# Computed mutation trials of a nanobody against BamE

The target was the outer membrane protein assembly factor BamE from Rhizomicrobium, possibly a single domain of it.

Target sequence: MAVQPPAPLPTPAPARPKRIVKEETKEPERLASVDPKSLIGLQPNAVERLLGSPTNVTRSTPSLVWTYAGQGCSFKVVFYPDIKTESFHALKFSASNGEDNSCIRNILTVKSNGPS

Starting nanobody, with both chains numbered sequentially: DVQLVESGGGLVQAGGSLRLSCAASGFTSSDFFMYWGRQAPGKGREWVSGIDEDTGDTAYASSVKGRFTISRDNAKNTLYLQMNNLKPEDTALYYCVKLVLTIRRGGIRLTYRFYWGQGTQVTVSS

Here is the predicted structure of the unmutated complex.
């Protein structure tokens, strides 16, 4: 799989005006930004801490597939067994629309808003 | 107590066949996966084959596909590995692994446990 170099995200410059200072936390709590590639190698409990509980768990021998339903997309994380370490590790992920970053953000937004 | 007991290993000439068995007992559920793994001398453990205990779907490592067949007898709670056209590089300690999976009430949360057998030695002479 592709290796992603560790790069700090640039912080947006405070464009000046106080205008934005206005609502530091009144803005919706920024959902934790989750880089899809950071899921690789994680065990299920770590993925659950980042993405929450999956909408559905299915099996695809020898792996387990977690599916997260978003609005307009679904995101899958595929865990493969590692019998040496007695664990599962995420080795693949995909968004149904091919837009992994936006699909993860959509899923996290849906979970934080709940089904109203 | 849960237990996994392998049998059927032995010495065989290259090109020969063996059938391994793994008797499972003491498990309250037969859910999810059973695997065969192996460990060759001086190497790490290698996943060989797996079967979904519910659906019967199977999968194989590329090094054994077409030569090995995993199967299960649900009535006997026994896992099998039919190994045909054996090669010296198949020499290893073979062990079965049972994955027991639970989903916590109130949501889907994965907890899992791997159970191991003691292994049975397969030696393929050239």
């Amino acid at each position: 799989m592709a290796v992603q170099p560790p790069a700090p995200l640039p912080t947006p410059a405070p464009a000046r005006p106080k205008r934005i200072v206005k609502e530091e936390t009144k803005e919706p709590e920024r959902l934790a930004s989750v880089d899809p590639k950071s899921l690789i190698g994680l065990q299920p409990n770590a993925v659950e801490r980042l993405l929450g509980s999956p909408t559905n768990v299915t099996r695809s021998t020898p792996s387990l597939v977690w599916t997260y339903a978003g609005q307009g997309c679904s995101f899958k994380v595929v865990f493969y067994p590692d019998i040496k370490t007695e664990s599962f590790h995420a080795l693949k992920f995909s968004a149904s629309n091919g837009e992994d970053n936006s699909c993860i953000r959509n899923i996290l937004t849906v979970k934080s808003n709940g089904p109203s | 107590d849960v237990q996994l007991v392998e049998s059927g290993g032995g010495l065989v000439q290259a090109g020969g066949s063996l059938r391994l068995s793994c008797a499972a007992s003491g498990f309250t559920s037969s859910d999810f996966f059973m695997y065969w793994g192996r460990q060759a001398p001086g190497k790490g453990r290698e996943w060989v084959s797996g079967i979904d205990e519910d659906t019967g779907d199977t999968a194989y490592a590329s090094s054994v596909k077409g030569r090995f067949t995993i199967s299960r007898d649900n009535a006997k709670n026994t896992l099998y590995l039919q190994m045909n056209n054996l090669k010296p590089e198949d020499t290893a300690l073979y062990y079965c692994v049972k994955l027991v999976l639970t989903i916590r009430r109130g949501g889907i949360r994965l907890t899992y446990r791997f159970y191991w057998g003691q292994g049975t030695q397969v030696t393929v002479s050239s």

Every structure below was modelled, and every verdict on binding rests on a predicted interface, not on a measurement.

1. Trial 1 combined the mutations F32Y, D52Q and I108W. Modelling them suggested much poorer binding to the target, so the starting design remained the parent. In the parent, F32 (CDR1) lay against target R59, D52 (CDR2) formed a salt bridge with R59, and I108 (CDR3) packed against target P54 and V57. The mutant complex gave no reliable pose, so its new contacts cannot be read. One plausible factor is that glutamine lacks the negative charge that D52 offered R59.

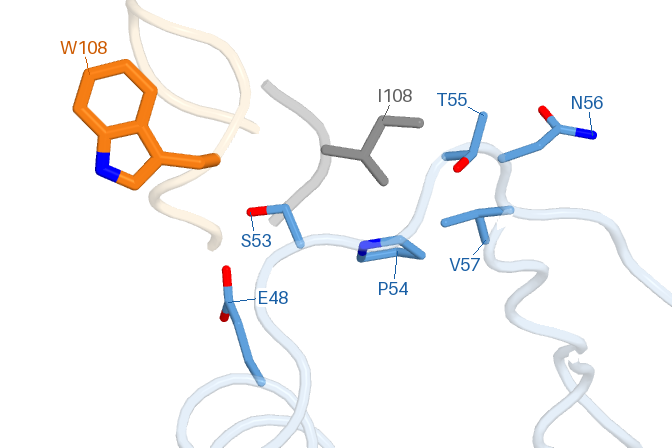
Close-up of I108W, laid onto the earlier design's pose, with target residues E48, S53, P54, T55, N56 and V57; the old side chain is gray, the new one orange and the target blue. Dashes in these pictures mark polar contacts in a single prediction; the text counts only contacts that most of the models share.

2. Trial 2 changed two CDR3 residues, L110F and F114T. With these made, the binder was predicted to grip the target far more loosely than the parent, which was kept. L110 had packed on target W66, and F114 had covered target E86, S87 and F88. No dependable pose emerged for the mutant. Threonine is smaller than phenylalanine and has no aromatic ring, which may have cost contact with F88, though L110F could also have contributed.

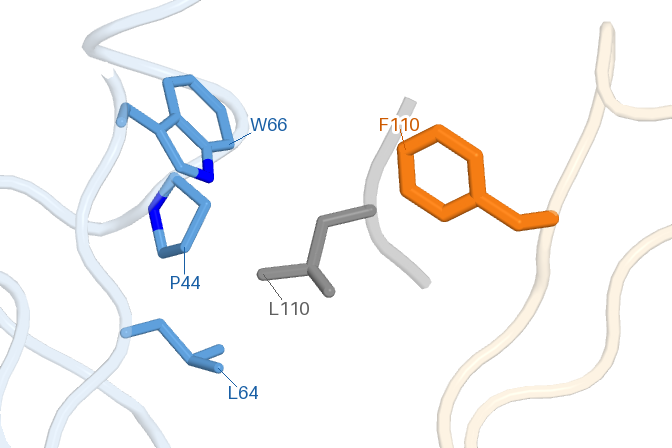
Close-up of L110F, laid onto the earlier design's pose, with target residues P44, L64 and W66.

3. Trial 3 paired F32V in CDR1 with F114P in CDR3. This binder was predicted to underperform the parent by a wide margin, and the parent stayed in place. The two phenylalanines had rested on target R59 and on target E86, S87 and F88, respectively. The model did not settle on a trustworthy placement. Both mutations removed an aromatic ring, a likely loss of contact surface, but the trial cannot say which mattered more.

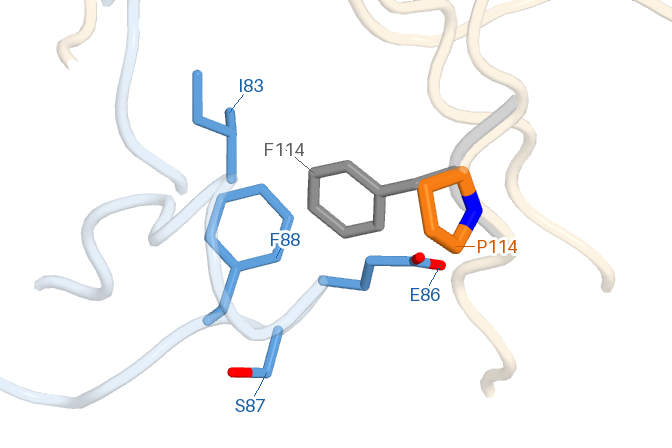
Close-up of F114P, laid onto the earlier design's pose, with target residues I83, E86, S87 and F88.

4. Trial 4 carried G50N in CDR2 with R109L and L110D in CDR3. Computationally, the binder bound unfavorably compared with the parent, a plain loss, and was not carried forward. L109 gained packing on target P44, but D110 had no steady contact where L110 had packed on W66. The pose shifted: Y35 lost its hydrogen bond to the backbone of target P62, and both Y35 and W47 lost packing on P62. New packing by D52 on T61 and F114 on P81 did not offset this in the prediction. A short, acidic side chain is probably a poor substitute for leucine beside tryptophan.

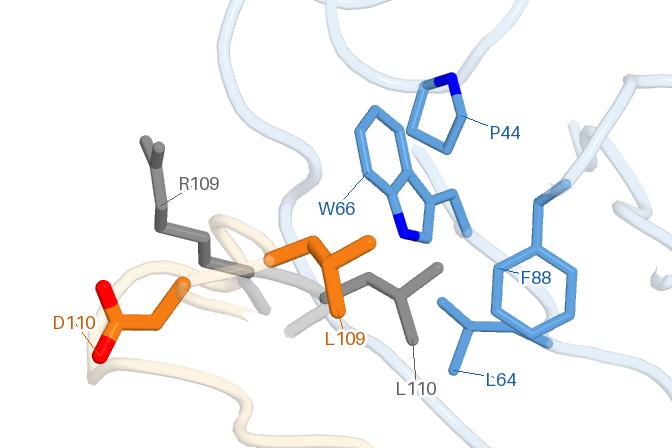
Close-up of R109L and L110D, with the old binder laid onto the new pose and target residues P44, L64, W66 and F88.

5. Trial 5 tested G50T and T58L in CDR2 together with F114N in CDR3. The predicted binding of this variant was much weaker than that of the parent, which was retained. G50 and T58 had made only slight contact with target T61, whereas F114 had packed on E86, S87 and F88. The mutant's pose was too uncertain to interpret. Asparagine is polar and smaller than phenylalanine, so it probably suited the nonpolar F88 poorly.

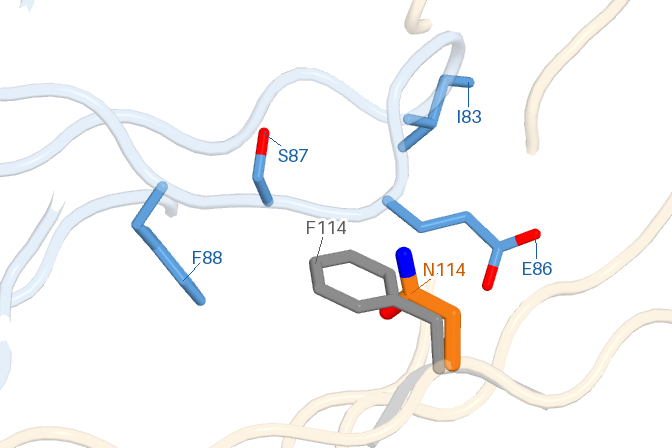
Close-up of F114N, laid onto the earlier design's pose, with target residues I83, E86, S87 and F88.

6. Trial 6 replaced two tyrosines, with Y35T in CDR1 and Y112N in CDR3. The mutations were predicted to leave the binder far less sticky toward the target, and the parent did not change. Y35 had packed on target P62 and P81 and hydrogen-bonded to the backbone of P62. Y112 had packed on S87 and F88 and hydrogen-bonded to the backbone of F88. No confident arrangement replaced these contacts. Both substitutes are smaller and lack an aromatic ring, a plausible reason for the loss.

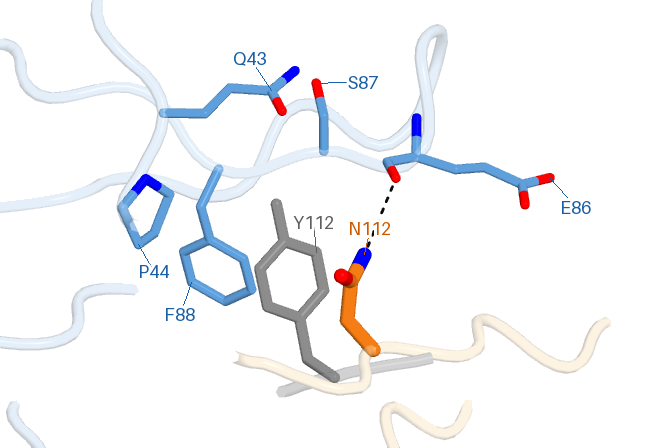
Close-up of Y112N with target residues Q43, P44, E86, S87 and F88.

7. Trial 7 introduced F33Y in CDR1, T55V in CDR2 and L101I in CDR3. Modelling suggested better binding to the target, and this design became the parent. F33 had packed on target R59, T61, P62, S63 and L64. Y33 kept the packing on T61, P62 and S63 and added hydrogen bonds to the backbone of S60, T61 and S63. I101 still packed on L64, and residue 55 had no steady contact before or after. Elsewhere, the F32 backbone bonded to R59, R45 bonded to the backbone of K84 and I103 packed on V57, while D54 lost its salt bridge with R59. The hydroxyl that tyrosine adds probably helped, though the three mutations were not separated.

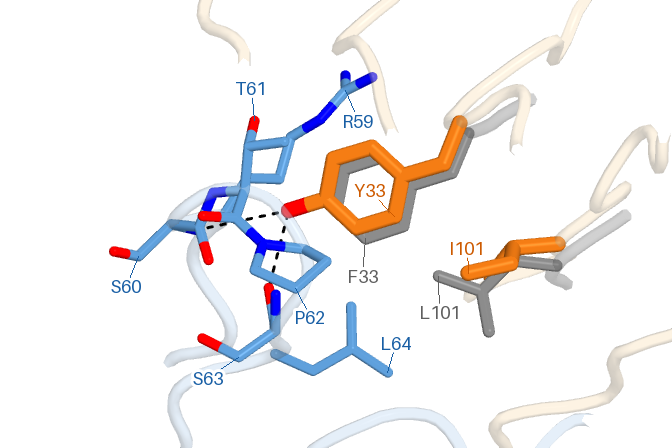
Close-up of F33Y and L101I with target residues R59, S60, T61, P62, S63 and L64.

8. Trial 8 made three CDR3 mutations, L99V, R109H and L110R. With them, the binder was predicted to grip the target more tightly than the parent, and it became the new parent. V99 touched target F88 only lightly, where L99 had packed on it. The backbone of H109 gained a hydrogen bond to E48. Residue 110 exchanged slight contact with P44 and L64 for slight contact with E48 and V57. F32 and Y33 gained packing on F88, and Y112 on L64, while F32 and R45 lost hydrogen bonds and A59 lost packing on P62. Arginine's positive charge may suit the neighborhood of E48, but these mixed contacts do not fully explain the gain.

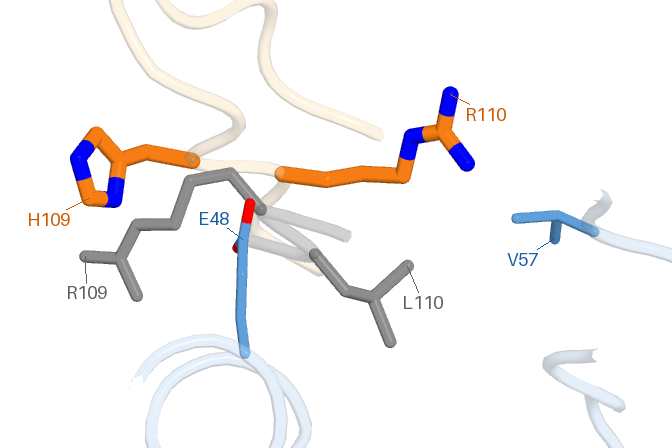
Close-up of L110R and R109H, with the old binder laid onto the new pose and target residues E48 and V57.

9. Trial 9 combined Y33L in CDR1 with I101L and H109R in CDR3. The resulting binder was predicted to fall far short of the parent, which was kept. Y33 had packed on target R59, T61, P62, S63 and F88 and bonded to the backbone of S60, T61 and S63. L33 retained only the packing on F88. R109 kept the backbone hydrogen bond to E48, and D54 regained its salt bridge with R59, yet the prediction was still poor. Leucine has no hydroxyl with which to replace tyrosine's hydrogen bonds, a likely contributor.

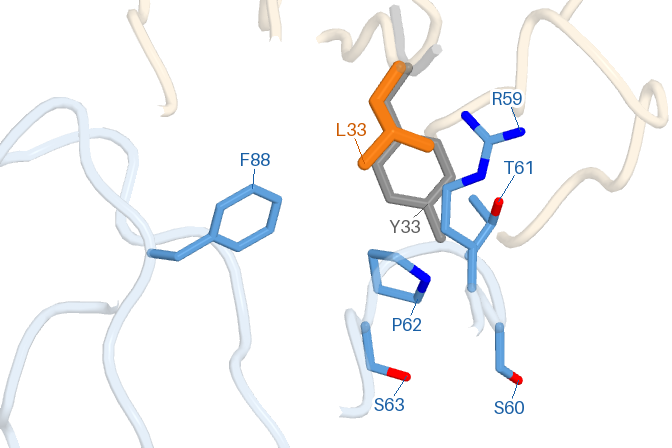
Close-up of Y33L with target residues R59, S60, T61, P62, S63 and F88.

10. Trial 10 carried Y35H in CDR1, A59S in CDR2 and F114V in CDR3. Computationally, it bound very unfavorably compared with the parent, which remained in use. Y35 had held target P62 and P81, A59 had packed on T61, and F114 had covered P81, E86, S87 and F88. The mutant pose could not be trusted. Valine is nonpolar like phenylalanine but smaller and not aromatic, so greasiness alone may not be enough at position 114.

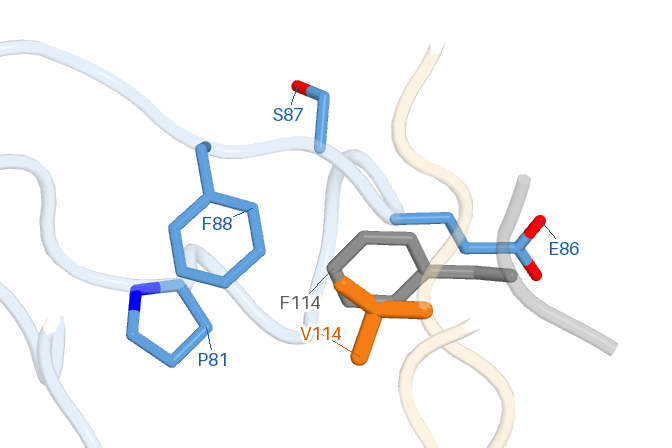
Close-up of F114V with target residues P81, E86, S87 and F88.

11. Trial 11 joined F32L in CDR1 to I108Q in CDR3. The predicted binding of this variant was stronger than that of the parent, and it took the parent's place. F32 had packed on target R59, L64 and F88, whereas L32 packed on R59 alone. I108 had lightly touched E48 and S53, and Q108 formed a hydrogen bond from its backbone to S53. A polar side chain may suit this polar spot better than isoleucine, but the contacts lost by residue 32 leave the gain only partly explained.

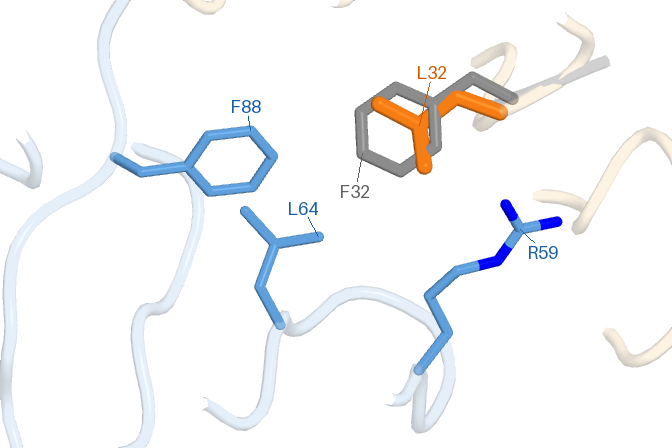
Close-up of F32L with target residues R59, L64 and F88.

12. Trial 12 mixed L32I in CDR1, I51L in CDR2 and F114P in CDR3. The mutations were predicted to make the binder much less sticky toward the target, and the parent was kept. L32 had packed on target R59, I51 had only brushed T61, and F114 had packed on P81, E86, S87 and F88. No reliable pose was found. The first two mutations are mild changes between nonpolar residues, so losing the aromatic ring at 114 is the likelier problem, though this was not isolated.

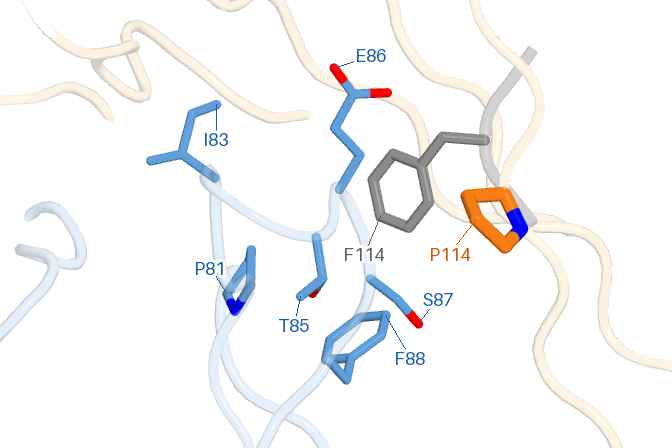
Close-up of F114P with target residues P81, I83, T85, E86, S87 and F88.

13. Trial 13 brought together D54S in CDR2 with Y112V and F114T in CDR3. Modelling suggested much poorer binding to the target, and the parent stood. D54 had only lightly touched target R59. Y112 had packed on P44, L64, W66 and F88 and hydrogen-bonded to W66, while F114 had packed on P81, E86, S87 and F88. The mutant gave no dependable pose. Removing two neighboring aromatic side chains probably stripped away much of the CDR3 contact.

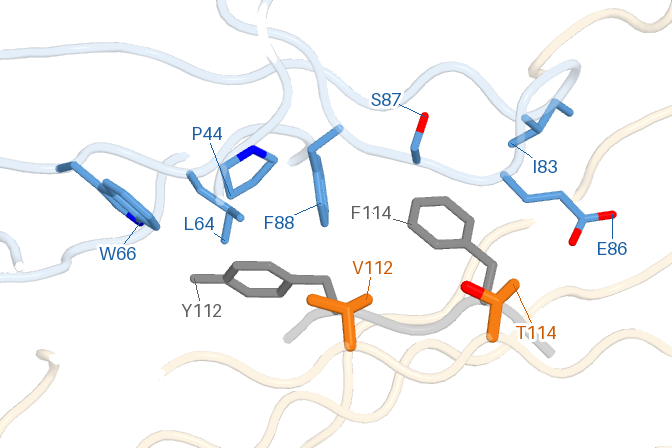
Close-up of Y112V and F114T, laid onto the earlier design's pose, with target residues P44, L64, W66, I83, E86, S87 and F88.

14. Trial 14 contained G50L in CDR2 with H109S and Y112T in CDR3. With these made, the binder was predicted to grip the target far more loosely than the parent, which was retained. T112 kept packing and a hydrogen bond to target W66 but lost P44, L64 and F88. L50 gained packing on F88, and S109 touched only S53. The pose shifted, and Y35 lost its packing on P62 and P81 and its hydrogen bond to the P62 backbone. Threonine has a hydroxyl like tyrosine's but is much smaller, which may explain the narrower contact at 112.

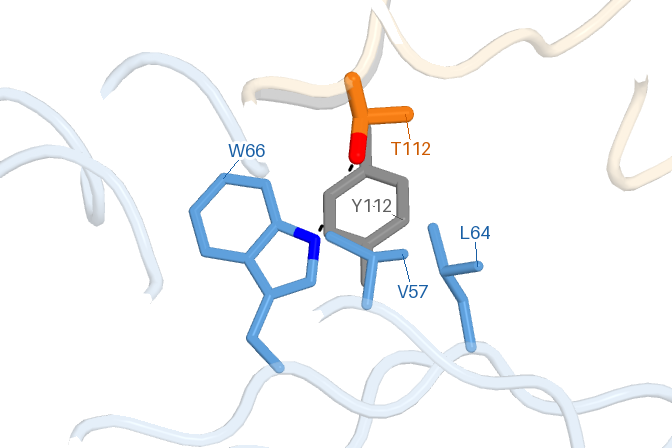
Close-up of Y112T, with the old binder laid onto the new pose and target residues V57, L64 and W66.

15. Trial 15 carried L32Q in CDR1 with H109R and R110S in CDR3. This binder was predicted to underperform the parent by a wide margin and was set aside. In the parent, L32 packed on target R59, H109 lightly touched E48 and S53, and R110 packed on P54, V57 and W66 while its backbone bonded to E48. The mutant pose was unreliable. Serine is shorter than arginine and uncharged, so it probably could not replace that packing.

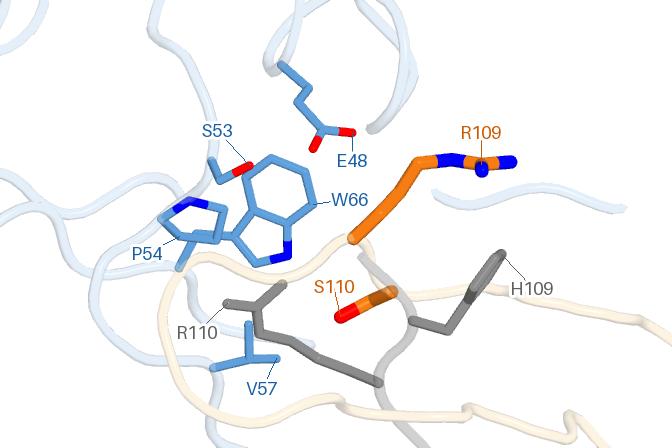
Close-up of R110S and H109R with target residues E48, S53, P54, V57 and W66.

16. Trial 16 paired two CDR1 mutations, D31N and Y35R. Computationally, the binder bound very unfavorably compared with the parent, which was kept. The backbone of D31 had bonded to target R59, while Y35 had packed on P62 and P81 and hydrogen-bonded to the backbone of P62. No trustworthy pose was obtained. Arginine is charged and lacks tyrosine's aromatic ring, a probable mismatch with the two prolines.

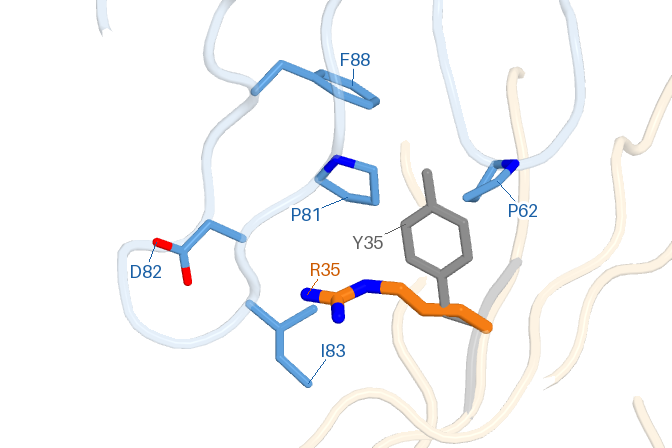
Close-up of Y35R, laid onto the earlier design's pose, with target residues P62, P81, D82, I83 and F88.

17. Trial 17 combined L32I and Y33H in CDR1 with I51R in CDR2. The predicted binding of this variant was much weaker than that of the parent, which was not replaced. Y33 had packed on target R59, T61, P62 and S63 and bonded to the backbone of S60, T61 and S63. L32 had packed on R59, and I51 had lightly touched T61. The model offered no confident pose. Histidine is smaller than tyrosine and has no hydroxyl, which may have cost contacts at 33, although I51R also added a charge.

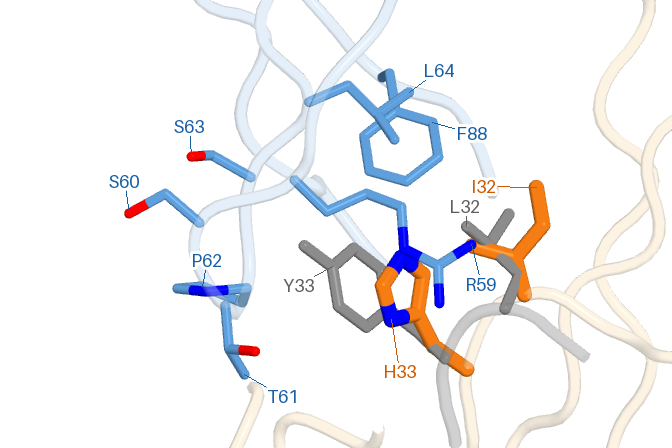
Close-up of Y33H and L32I, laid onto the earlier design's pose, with target residues R59, S60, T61, P62, S63, L64 and F88.

The best design overall was therefore the one from trial 11, predicted to bind far better than the starting nanobody. It carries F32L, F33Y, T55V, L99V, L101I, I108Q, R109H and L110R.

Final sequence: DVQLVESGGGLVQAGGSLRLSCAASGFTSSDLYMYWGRQAPGKGREWVSGIDEDVGDTAYASSVKGRFTISRDNAKNTLYLQMNNLKPEDTALYYCVKVVITIRRGGQHRTYRFYWGQGTQVTVSS

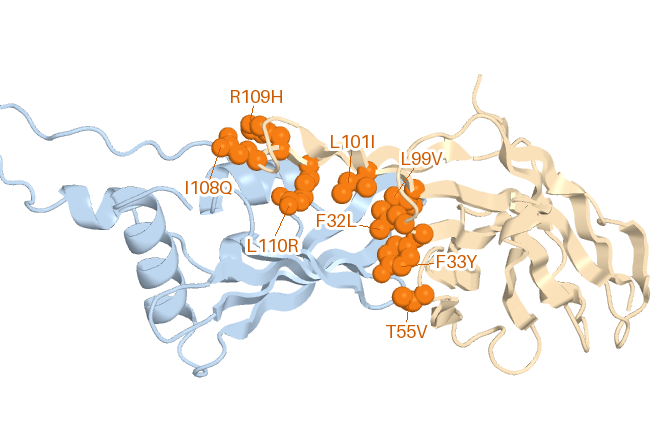
The whole final complex, with the target in pale blue, the binder in pale orange and the side chains that differ from the start as orange spheres.

What this target wants from a binder

The predictions favor aromatic side chains at four binder positions. Tyrosine at 33 serves the target stretch R59 to S63, and tyrosine at 35 serves P62 and P81. Tyrosine at 112 reaches P44, L64, W66 and F88, while phenylalanine at 114 covers P81 and E86 to F88. Every trial that replaced Y35, Y112 or F114 fared worse, as did both that replaced Y33. Other mutations were always present, so no single loss is proven.

Charge appears to matter around target R59 and E48. Acidic D52 pairs with R59 in the final model, and its one replacement came in a poor trial. Arginine at 110 arrived with a predicted gain, whereas aspartate and serine there accompanied losses. Glutamine at 108 and leucine at 32 also came with a gain, but together, so their separate value is unknown.

The predictions therefore favor keeping the aromatic residues at 33, 35, 112 and 114 and avoiding small, polar or non-aromatic replacements there. They also advise against an acidic residue at 110. Changes at G50 never appeared in an improved design, though their own effect was not isolated.